Designing an antibody Fv against a Kribbella KTSC domain-containing protein

The target, a KTSC domain-containing protein from Kribbella: MTTVAAVPQPAVCRVRVWFGEHVIADYTAEPALAMKYQAGMTRRFASLRVTIEPAVTAVRPSAGDS

The starting Fv, with its heavy (H:) and light (L:) chains each numbered sequentially: VH: QVQLQESGPGLVKPSETLSLTCTVSGGSISDGNYLWGWIRQPPGKGLEWIGSIHGSGSTKYNPSLKSRVTISVDTSKNQFSLKMNSMTAADTAVYYCARLDIGRRSDGGFDLKLYFDYWGQGTLVTVSS VL: QSALTQPPSVSGAPGQRVAISCTGSSANTDTLELAHWYQQLPRTAPKLLIYGNNNRPSGVPDRFSGSQSGTSASLVITGLQPEDEADYFCQSDGDGDELVVFGTGTKVTVL

Predicted starting complex, target first:
């Protein structure tokens, strides 16, 4: 029996605020702080795109439950 | 020290297009910490943001003016420009260019303060026949 | 275009304290999380006076200070001097599709 870990849980998330195609704010933090930052930037800049994504640190194969 | 200087005609006929240029010295228009803006002020009245541009060419405009405004950048000349179509007497104003500080932090992030730290001297544009 | 609300004028004698309010919509208190202030002397371009609510650029006297609370920001001038007679504008992030919004402006008269 073999399992493969697809994607690790993110230790951090990255929030970006976009001016057209260019990033004008770029914040990386643990998920709770990143979501708070995203919410704040969305309130301040309703007309700008605000994105949040997990920061992928590693993909690690797993040999299953041992 | 960064300096900004507006140039262009002081008189525009009704229905014609205004064309202004801002020349930046003492700094680079391609500096990613800044946006570059146009602001106008009718005589005796307040300030109105027209729009802003990043050195890469991306823009954001005042919604009330968006349909007739184009801002562009020429990085080789360290300049950015304003075109405004269909000018009327209501567009008579002093036009300023200014630098908008994004607020970059030492760790590569941003505080995102968005304030105008350097202004040109302004140029009066009169719309008259 | 939206504008932040400021009193049209305030006045004070030399040495006195004046305060200028800058008020955004009460429905969107985040509009004034960061207020910036500009001084415009007669027939000159605006000049940055205060940024990020209470930071003074180099060369701005410490008698100028700013604060923010809720939907409102204030510029305070203590020790008012004749050269402080000017127009003062607040500015913040815009609402909706506006990136920035300016206040309506306040004329300070030194008596």
């Amino acid at each position: 029996m073999t399992t493969v870990a697809a994607v690790p849980q993110p230790a951090v998330c990255r929030v970006r605020v976009w001016f057209g195609e260019h990033v004008i704010a770029d914040y990386t933090a643990e998920p709770a702080l990143a979501m708070k930052y995203q919410a704040g930037m969305t309130r301040r800049f309703a007309s700008l795109r605000v994105t949040i994504e997990p920061a992928v640190t590693a993909v690690r194969p797993s040999a299953g439950d041992s | 020290q960064v300096q900004l200087q507006e140039s262009g005609p002081g008189l525009v006929k009704p229905s014609e297009t205004l064309s202004l240029t801002c020349t930046v010295s003492g700094g680079s228009i391609s500096d990613g910490n800044y946006l570059w803006g146009w602001i106008r002020q009718p005589p005796g009245k307040g300030l109105e943001w027209i729009g802003s541009i990043h050195g890469s060419g991306s823009t954001k405009y005042n919604p009330s003016l968006k349909s007739r405004v184009t801002i562009s950048v020429d990085t080789s000349k360290n300049q950015f420009s304003l075109k405004m179509n269909s000018m009327t007497a209501a567009d008579t104003a002093v036009y300023y260019c200014a630098r908008l500080d994004i607020g970059r932090r030492s760790d590569g992030g941003f505080d995102l303060k968005l304030y105008f730290d350097y202004w040109g001297q302004g140029t009066l544009v009169t719309v008259s026949s | 275009q939206s504008a932040l609300t400021q009193p049209p004028s305030v006045s004070g004698a030399p040495g006195q304290r004046v305060a200028i309010s800058c008020t955004g919509s009460s429905a969107n208190t985040d509009t004034l999380e960061l207020a910036h202030w500009y001084q415009q002397l007669p027939r000159t371009a605006p000049k940055l006076l205060i940024y990020g609510n209470n930071n003074r650029p180099s060369g701005v006297p410490d008698r100028f200070s700013g604060s923010q609370s809720g939907t409102s920001a204030s510029l305070v001038i203590t020790g008012l001097q004749p050269e402080d007679e000017a127009d003062y504008f607040c500015q913040s992030d815009g609402d909706g599709d506006e990136l920035v919004v300016f206040g309506t402006g306040t004329k300070v008269t030194v008596l």

All structures and changes in binding described here are computed predictions rather than measurements.

Do H:Ser58Asp in CDR-H2 and L:Asp97Glu in CDR-L3 weaken or strengthen the grip of the starting design, which cannot be placed reliably on the target? They are predicted to strengthen it, and the pair becomes the current lead. H:Asp58 lies against target Phe19, Gly20 and His22, hydrogen bonding to His22 and the Glu21 backbone, while L:Glu97 only grazes target Ser47. The aspartate may anchor this target loop, though the trial cannot separate the mutations.

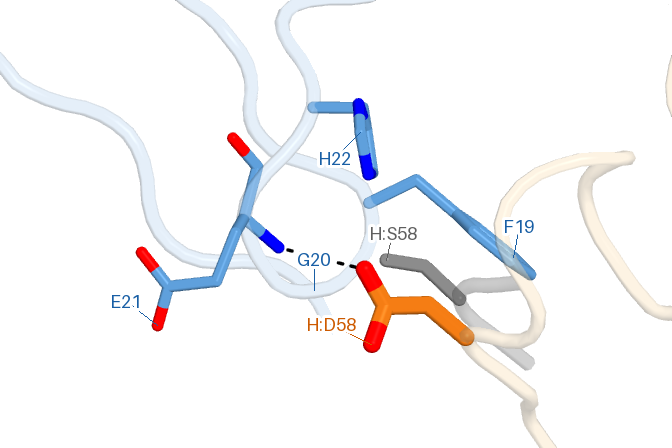
H:Ser58Asp beside target Phe19, Gly20, Glu21 and His22, with the old side chain gray, the new one orange and target residues blue. Throughout, dashed lines are the polar contacts of just the one model drawn; only those that persist from model to model count as bonds in the text.

How does binding shift, if at all, with H:Leu35Ile in CDR-H1, where leucine rests against target Phe19, and H:Asp58Ser, which replaces that hydrogen-bonding aspartate? It is predicted to shift downward, so the current lead stays. The model no longer settles on a binding position. That fits an anchoring role for H:Asp58, although the isoleucine may share the blame.

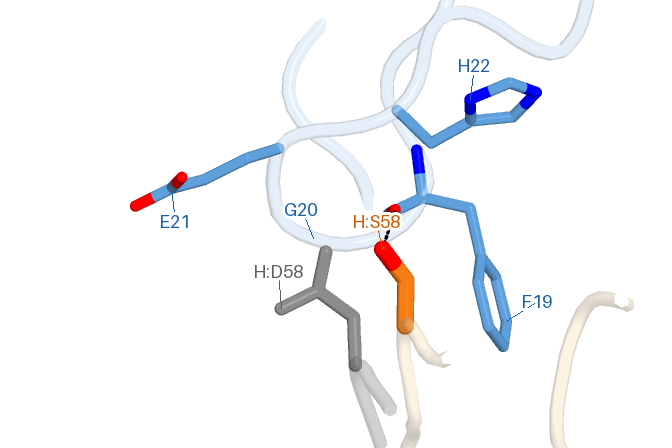
H:Asp58Ser near target Phe19, Gly20, Glu21 and His22.

How do H:Gly109Ser and H:Phe110Gly in CDR-H3 compare with the current lead, where the H:Gly109 backbone hydrogen bonds to target Tyr37 and H:Phe110 contacts Tyr27 and Tyr37? They probably outperform it, by prediction, and both are kept. H:Ser109 brushes the tyrosines, and the backbone bond to Tyr37 passes to H:Gly110. Moving the flexible glycine along may let the loop sit more comfortably against the target helix.

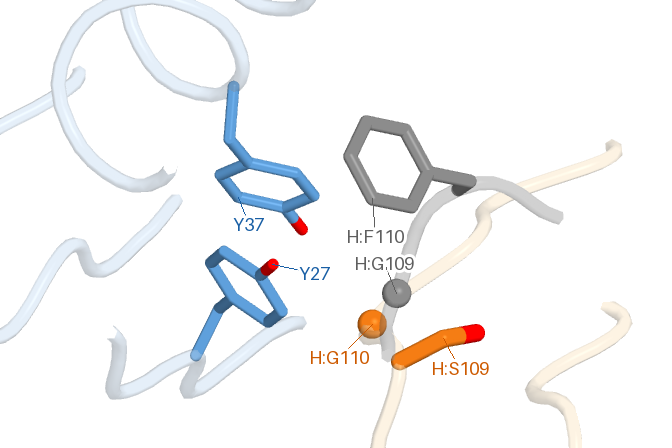
H:Phe110Gly and H:Gly109Ser by target Tyr27 and Tyr37, with the old binder overlaid on the new pose.

What, is the predicted effect of H:Asp58Asn and H:Gly110Trp, replacing the aspartate at the target's Phe19–Glu21 stretch and the glycine bonded to Tyr37? Negative, and neither is kept. H:Asn58 preserves the aspartate's contacts, and H:Trp110 retains the backbone bond while reaching target Ile24, Ala25 and Asp26. The contacts do not explain the decline; the lost charge or lost flexibility could matter.

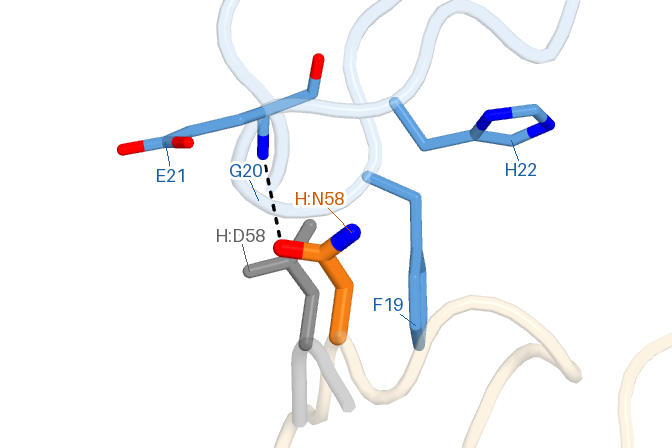
H:Asp58Asn near target Phe19, Gly20, Glu21 and His22.

Do H:Ser109Phe and H:Leu112Trp in CDR-H3 weaken or strengthen the grip? The serine only skims the target's tyrosines, while the leucine nestles among target Val17, Ile24, Ala25, Met41 and Phe45, its backbone hydrogen bonded to Arg44. The pair is predicted to weaken the grip greatly and is discarded. No dependable binding position remains, perhaps because one or both aromatic rings are too bulky to fit.

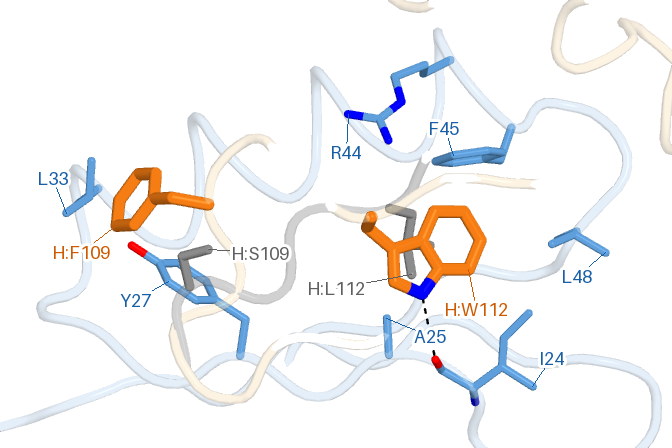
H:Leu112Trp and H:Ser109Phe with target Ile24, Ala25, Tyr27, Leu33, Arg44, Phe45 and Leu48.

How does binding shift with H:Leu112Asn alone, replacing the leucine in that hydrophobic pocket between the target's strands and helix? Predicted binding shifts downward, and the leucine stays. The asparagine makes only glancing contact with target Met41 and Arg44, and the H:Gly110 bond to Tyr37 also disappears. Though similar in size to leucine, a polar amide probably suits these greasy surroundings poorly.

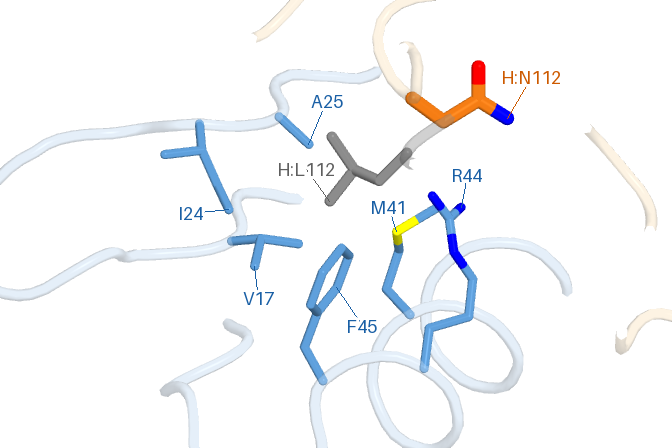
H:Leu112Asn among target Val17, Ile24, Ala25, Met41, Arg44 and Phe45.

How does a variant with H:Ser109Val, H:Leu112Val and L:Gly96Gln compare with the current lead? These replace the serine beside the target's tyrosines, the pocket leucine, and a CDR-L3 glycine bonded backbone to backbone with target Ser47. The variant probably matches the current lead in predicted binding and is not adopted. H:Val109 skims Tyr27, L:Gln96 keeps the Ser47 bond, and L:Leu99 gains contact with Phe19. H:Val112 no longer reaches Val17 or Met41 but holds Ile24, Ala25, Phe45 and the Arg44 bond. A smaller hydrophobic residue seems tolerable, at least in this company.

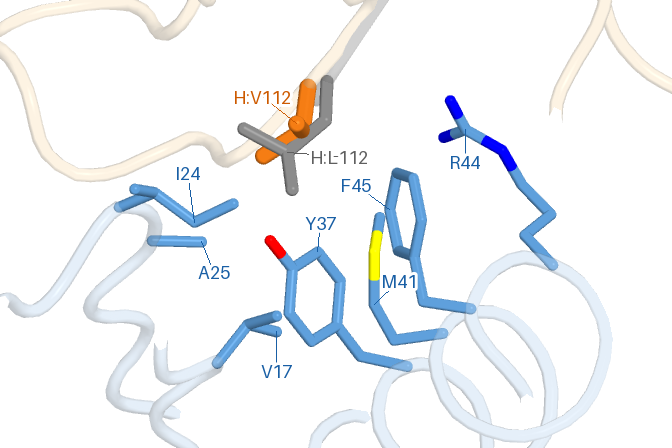
H:Leu112Val among target Val17, Ile24, Ala25, Tyr37, Met41, Arg44 and Phe45.

What is the predicted effect of H:Leu112Ser, on its own, at the same pocket leucine? Negative, so it is dropped. The serine keeps the Arg44 backbone bond and the Phe45 contact, and adds a hydrogen bond to the backbone of target Ile24. That bond apparently cannot repay the lost hydrophobic packing, in keeping with the asparagine result.

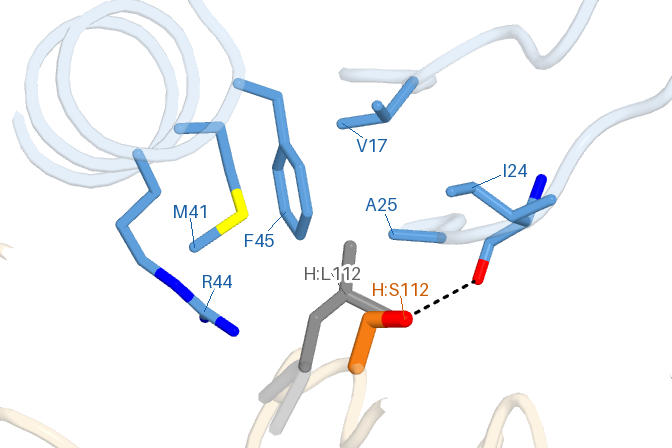
H:Leu112Ser among target Val17, Ile24, Ala25, Met41, Arg44 and Phe45.

Does H:Ile53Trp, at a CDR-H2 residue on the fringe of target Phe19, weaken or strengthen the grip? It weakens the modelled grip and is set aside. The tryptophan finds no lasting contact with the target, and H:Lys60 loses touch with target Leu48. The large ring may disturb neighboring binder residues instead of extending the interface.

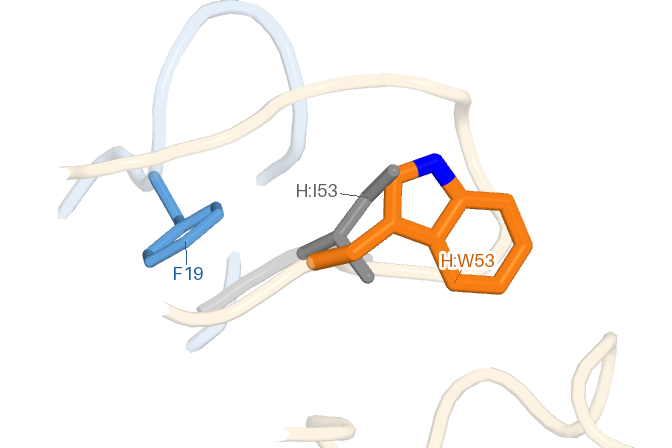
H:Ile53Trp near target Phe19.

How does binding shift with L:Leu34Tyr in CDR-L1, where leucine leans on Arg44 of the target helix? It is predicted to shift upward, and the variant becomes the current lead. The tyrosine has the same partner, so the contacts alone do not explain the gain. An aromatic ring can, however, form a cation–π interaction with arginine, which leucine cannot.

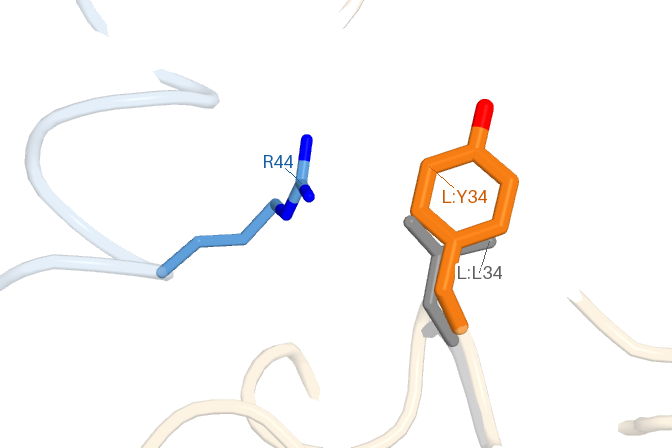
L:Leu34Tyr beside target Arg44.

How does H:Asp58Phe compare with the current lead, whose aspartate touches target Phe19 and Gly20 and bonds to the Glu21 backbone? It probably underperforms it, by a wide predicted margin, and is rejected. The binder moves, with the phenylalanine now against target Phe19, Ile24, Phe45 and Leu48. The H:Lys60 bond to the Ser47 backbone is lost, as are the contacts of L:Tyr34 with Arg44 and L:Leu99 with Leu48. The ring seems to gain hydrophobic partners at the expense of the wider interface.

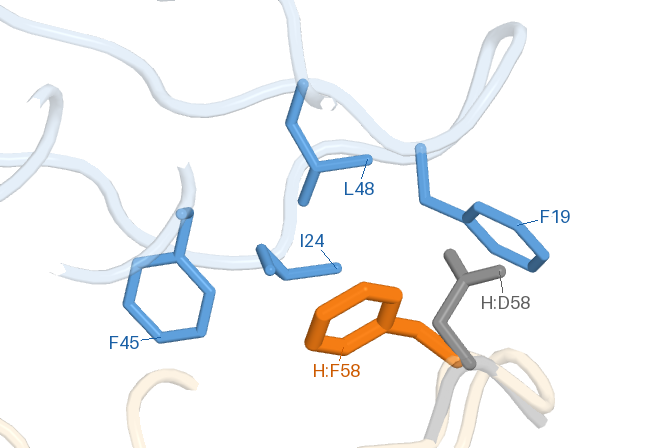
H:Asp58Phe with target Phe19, Ile24, Phe45 and Leu48, the old binder overlaid on the new pose.

What is the predicted effect of H:Leu35Ile with H:Asp111Leu, replacing the leucine against target Phe19 and a CDR-H3 aspartate salt-bridged to Arg44? Strongly negative, and neither is carried forward. H:Ile35 still meets Phe19, but H:Leu111 falls out of contact with the target. The missing salt bridge is the likelier cause, though the isoleucine has appeared only in variants that fared worse and cannot be cleared.

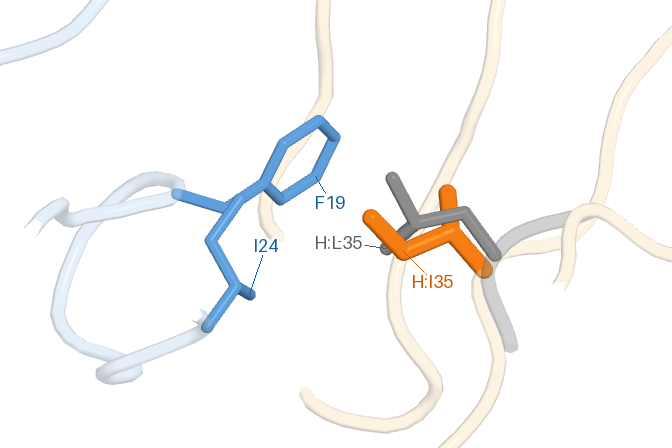
H:Leu35Ile near target Phe19 and Ile24.

Do H:Lys113Leu and L:Asp93Leu weaken or strengthen the grip? The CDR-H3 lysine just reaches target Arg44, while the CDR-L3 aspartate contacts Phe45 and forms a salt bridge with Arg44. Together they strengthen the computed grip, and both enter the current lead. H:Leu113 sits clear of the target, L:Leu93 still lies against Arg44 and Phe45, and L:Glu33 takes up a salt bridge with Arg44. Removing a positive charge near the arginine may help, while the glutamate may cover for the lost aspartate.

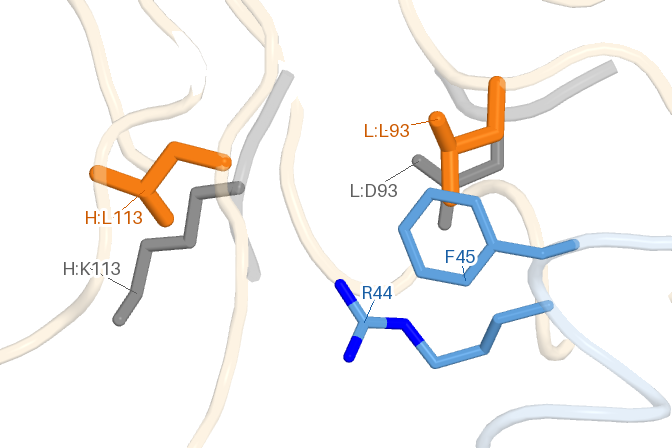
L:Asp93Leu and H:Lys113Leu near target Arg44 and Phe45.

How does binding shift with H:Arg105Asp, L:Glu33Asp and L:Leu93Asp? The CDR-H3 arginine has no regular target partner, the CDR-L1 glutamate pairs with target Arg44, and the leucine contacts Arg44 and Phe45. Predicted binding shifts upward, and all three are kept. L:Asp93 regains its Arg44 salt bridge, L:Asp33 touches Arg44 and takes over a bridge to Arg43 from L:Asp30, and H:Asp105 stays out of contact. H:Leu112 trades Met41 for Val17, while H:Asp111 picks up Met41. Added negative charge plausibly suits the target's adjacent arginines, but no single mutation can be credited.

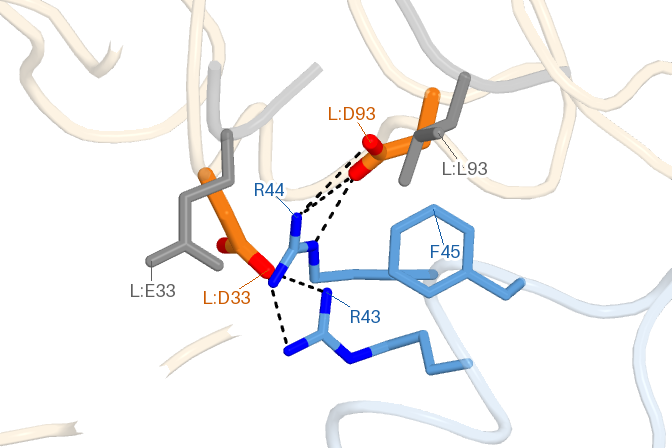
L:Leu93Asp and L:Glu33Asp near target Arg43, Arg44 and Phe45.

How does L:Asp30Ala compare with the current lead, in which this CDR-L1 aspartate no longer engages the target? It probably matches it, by prediction, and the current lead stands. The alanine makes no contact either. With L:Asp33 now attending to target Arg43, this charge appears dispensable.

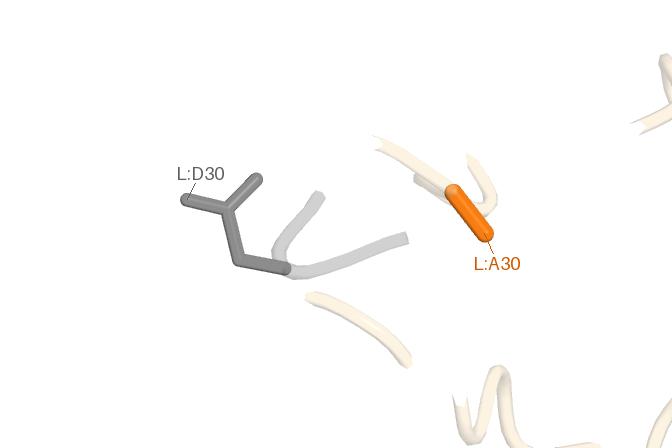
L:Asp30Ala with the old binder overlaid on the new pose and no target residue close enough to draw.

What is the predicted effect of L:Asn54Lys in CDR-L2 and L:Asp95Thr in CDR-L3, neither of which sites holds on to the target? Neutral, and they are not retained. Both new residues also stay off the target, which may be why they matter little. H:Asp58 loses its hydrogen bond to target His22 at no evident cost.

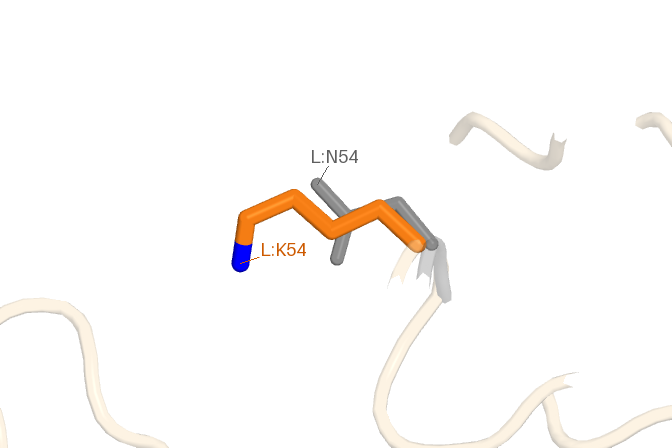
L:Asn54Lys, with no target residue near enough to show.

Do L:Asp30Ala and L:Thr31Ile, replacing the idle aspartate and a CDR-L1 threonine hydrogen bonded to target Arg43, weaken or strengthen the grip? Neither: the predicted grip is essentially unchanged, as is the current lead. L:Ala30 makes no contact, and L:Ile31 merely grazes Arg43. Since the alanine alone was neutral, the threonine's bond seems to add little.

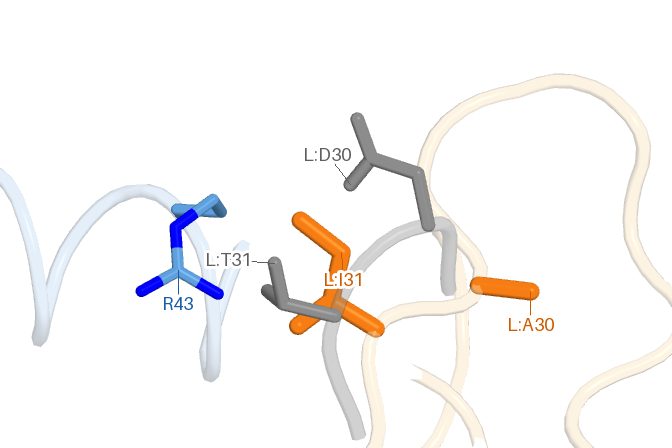
L:Thr31Ile and L:Asp30Ala near target Arg43.

How does binding shift with H:Asp58Ile and H:Leu114Ile, replacing the aspartate bonded to target His22 and the Glu21 backbone, and a CDR-H3 leucine against Phe45? It is predicted to shift sharply downward, and both are discarded. H:Ile114 keeps Phe45, and H:Ile58 keeps Phe19 and Gly20 but cannot make the aspartate's hydrogen bonds. H:Lys60 also loses target Leu48. Given the phenylalanine result, position H:58 is the likelier culprit.

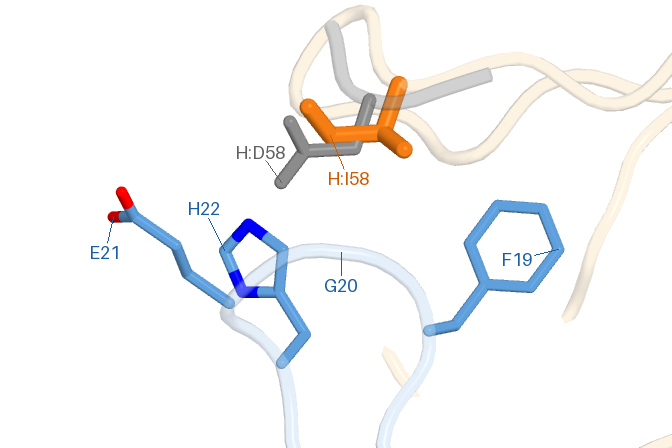
H:Asp58Ile near target Phe19, Gly20, Glu21 and His22.

The best design overall carries H:Ser58Asp, H:Arg105Asp, H:Gly109Ser, H:Phe110Gly, H:Lys113Leu, L:Glu33Asp, L:Leu34Tyr and L:Asp97Glu, with L:Asp93 restored. It is predicted to bind far better than the start, through a confidently modelled interface.

Its sequence: VH: QVQLQESGPGLVKPSETLSLTCTVSGGSISDGNYLWGWIRQPPGKGLEWIGSIHGSGDTKYNPSLKSRVTISVDTSKNQFSLKMNSMTAADTAVYYCARLDIGRDSDGSGDLLLYFDYWGQGTLVTVSS VL: QSALTQPPSVSGAPGQRVAISCTGSSANTDTLDYAHWYQQLPRTAPKLLIYGNNNRPSGVPDRFSGSQSGTSASLVITGLQPEDEADYFCQSDGDGEELVVFGTGTKVTVL

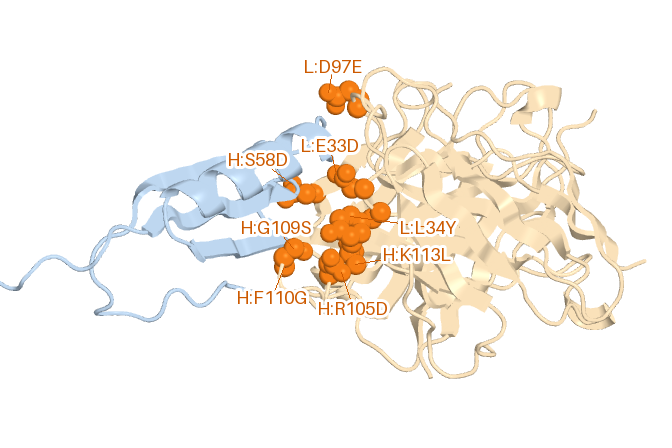
The whole final complex, target pale blue and binder pale orange, with side chains that differ from the start as orange spheres.

So what does this target want from a binder? At the target's Phe19–His22 turn, the predictions favor aspartate at H:58, bonded to the Glu21 backbone; every variant replacing it fared worse, though only phenylalanine was tried alone. H:Leu35, H:His54, H:Ser56 and H:Lys60 surround the same turn. In the pocket formed by target Val17, Ile24, Ala25 and Phase-neighboring helix residues, they favor a medium-sized aliphatic side chain at H:112, with glycine at H:110 bonding to Tyr37 and H:Leu114 against Phe45. Around target Arg43 and Arg44, they favor acidic residues at H:111, L:33 and L:93, and tyrosine at L:34. L:Gly96 and L:Leu99 complete the interface at target Ser47 and Leu48.

The predictions argue against hydrophobic replacements for H:Asp58 or H:Asp111, polar residues at H:112, and bulky aromatics at H:53 or in the H:109–112 stretch, although several of these were tried only in combination. Extra contacts do not by themselves improve predicted binding, and the light-chain changes tried at L:30, L:31, L:54 and L:95 make little difference.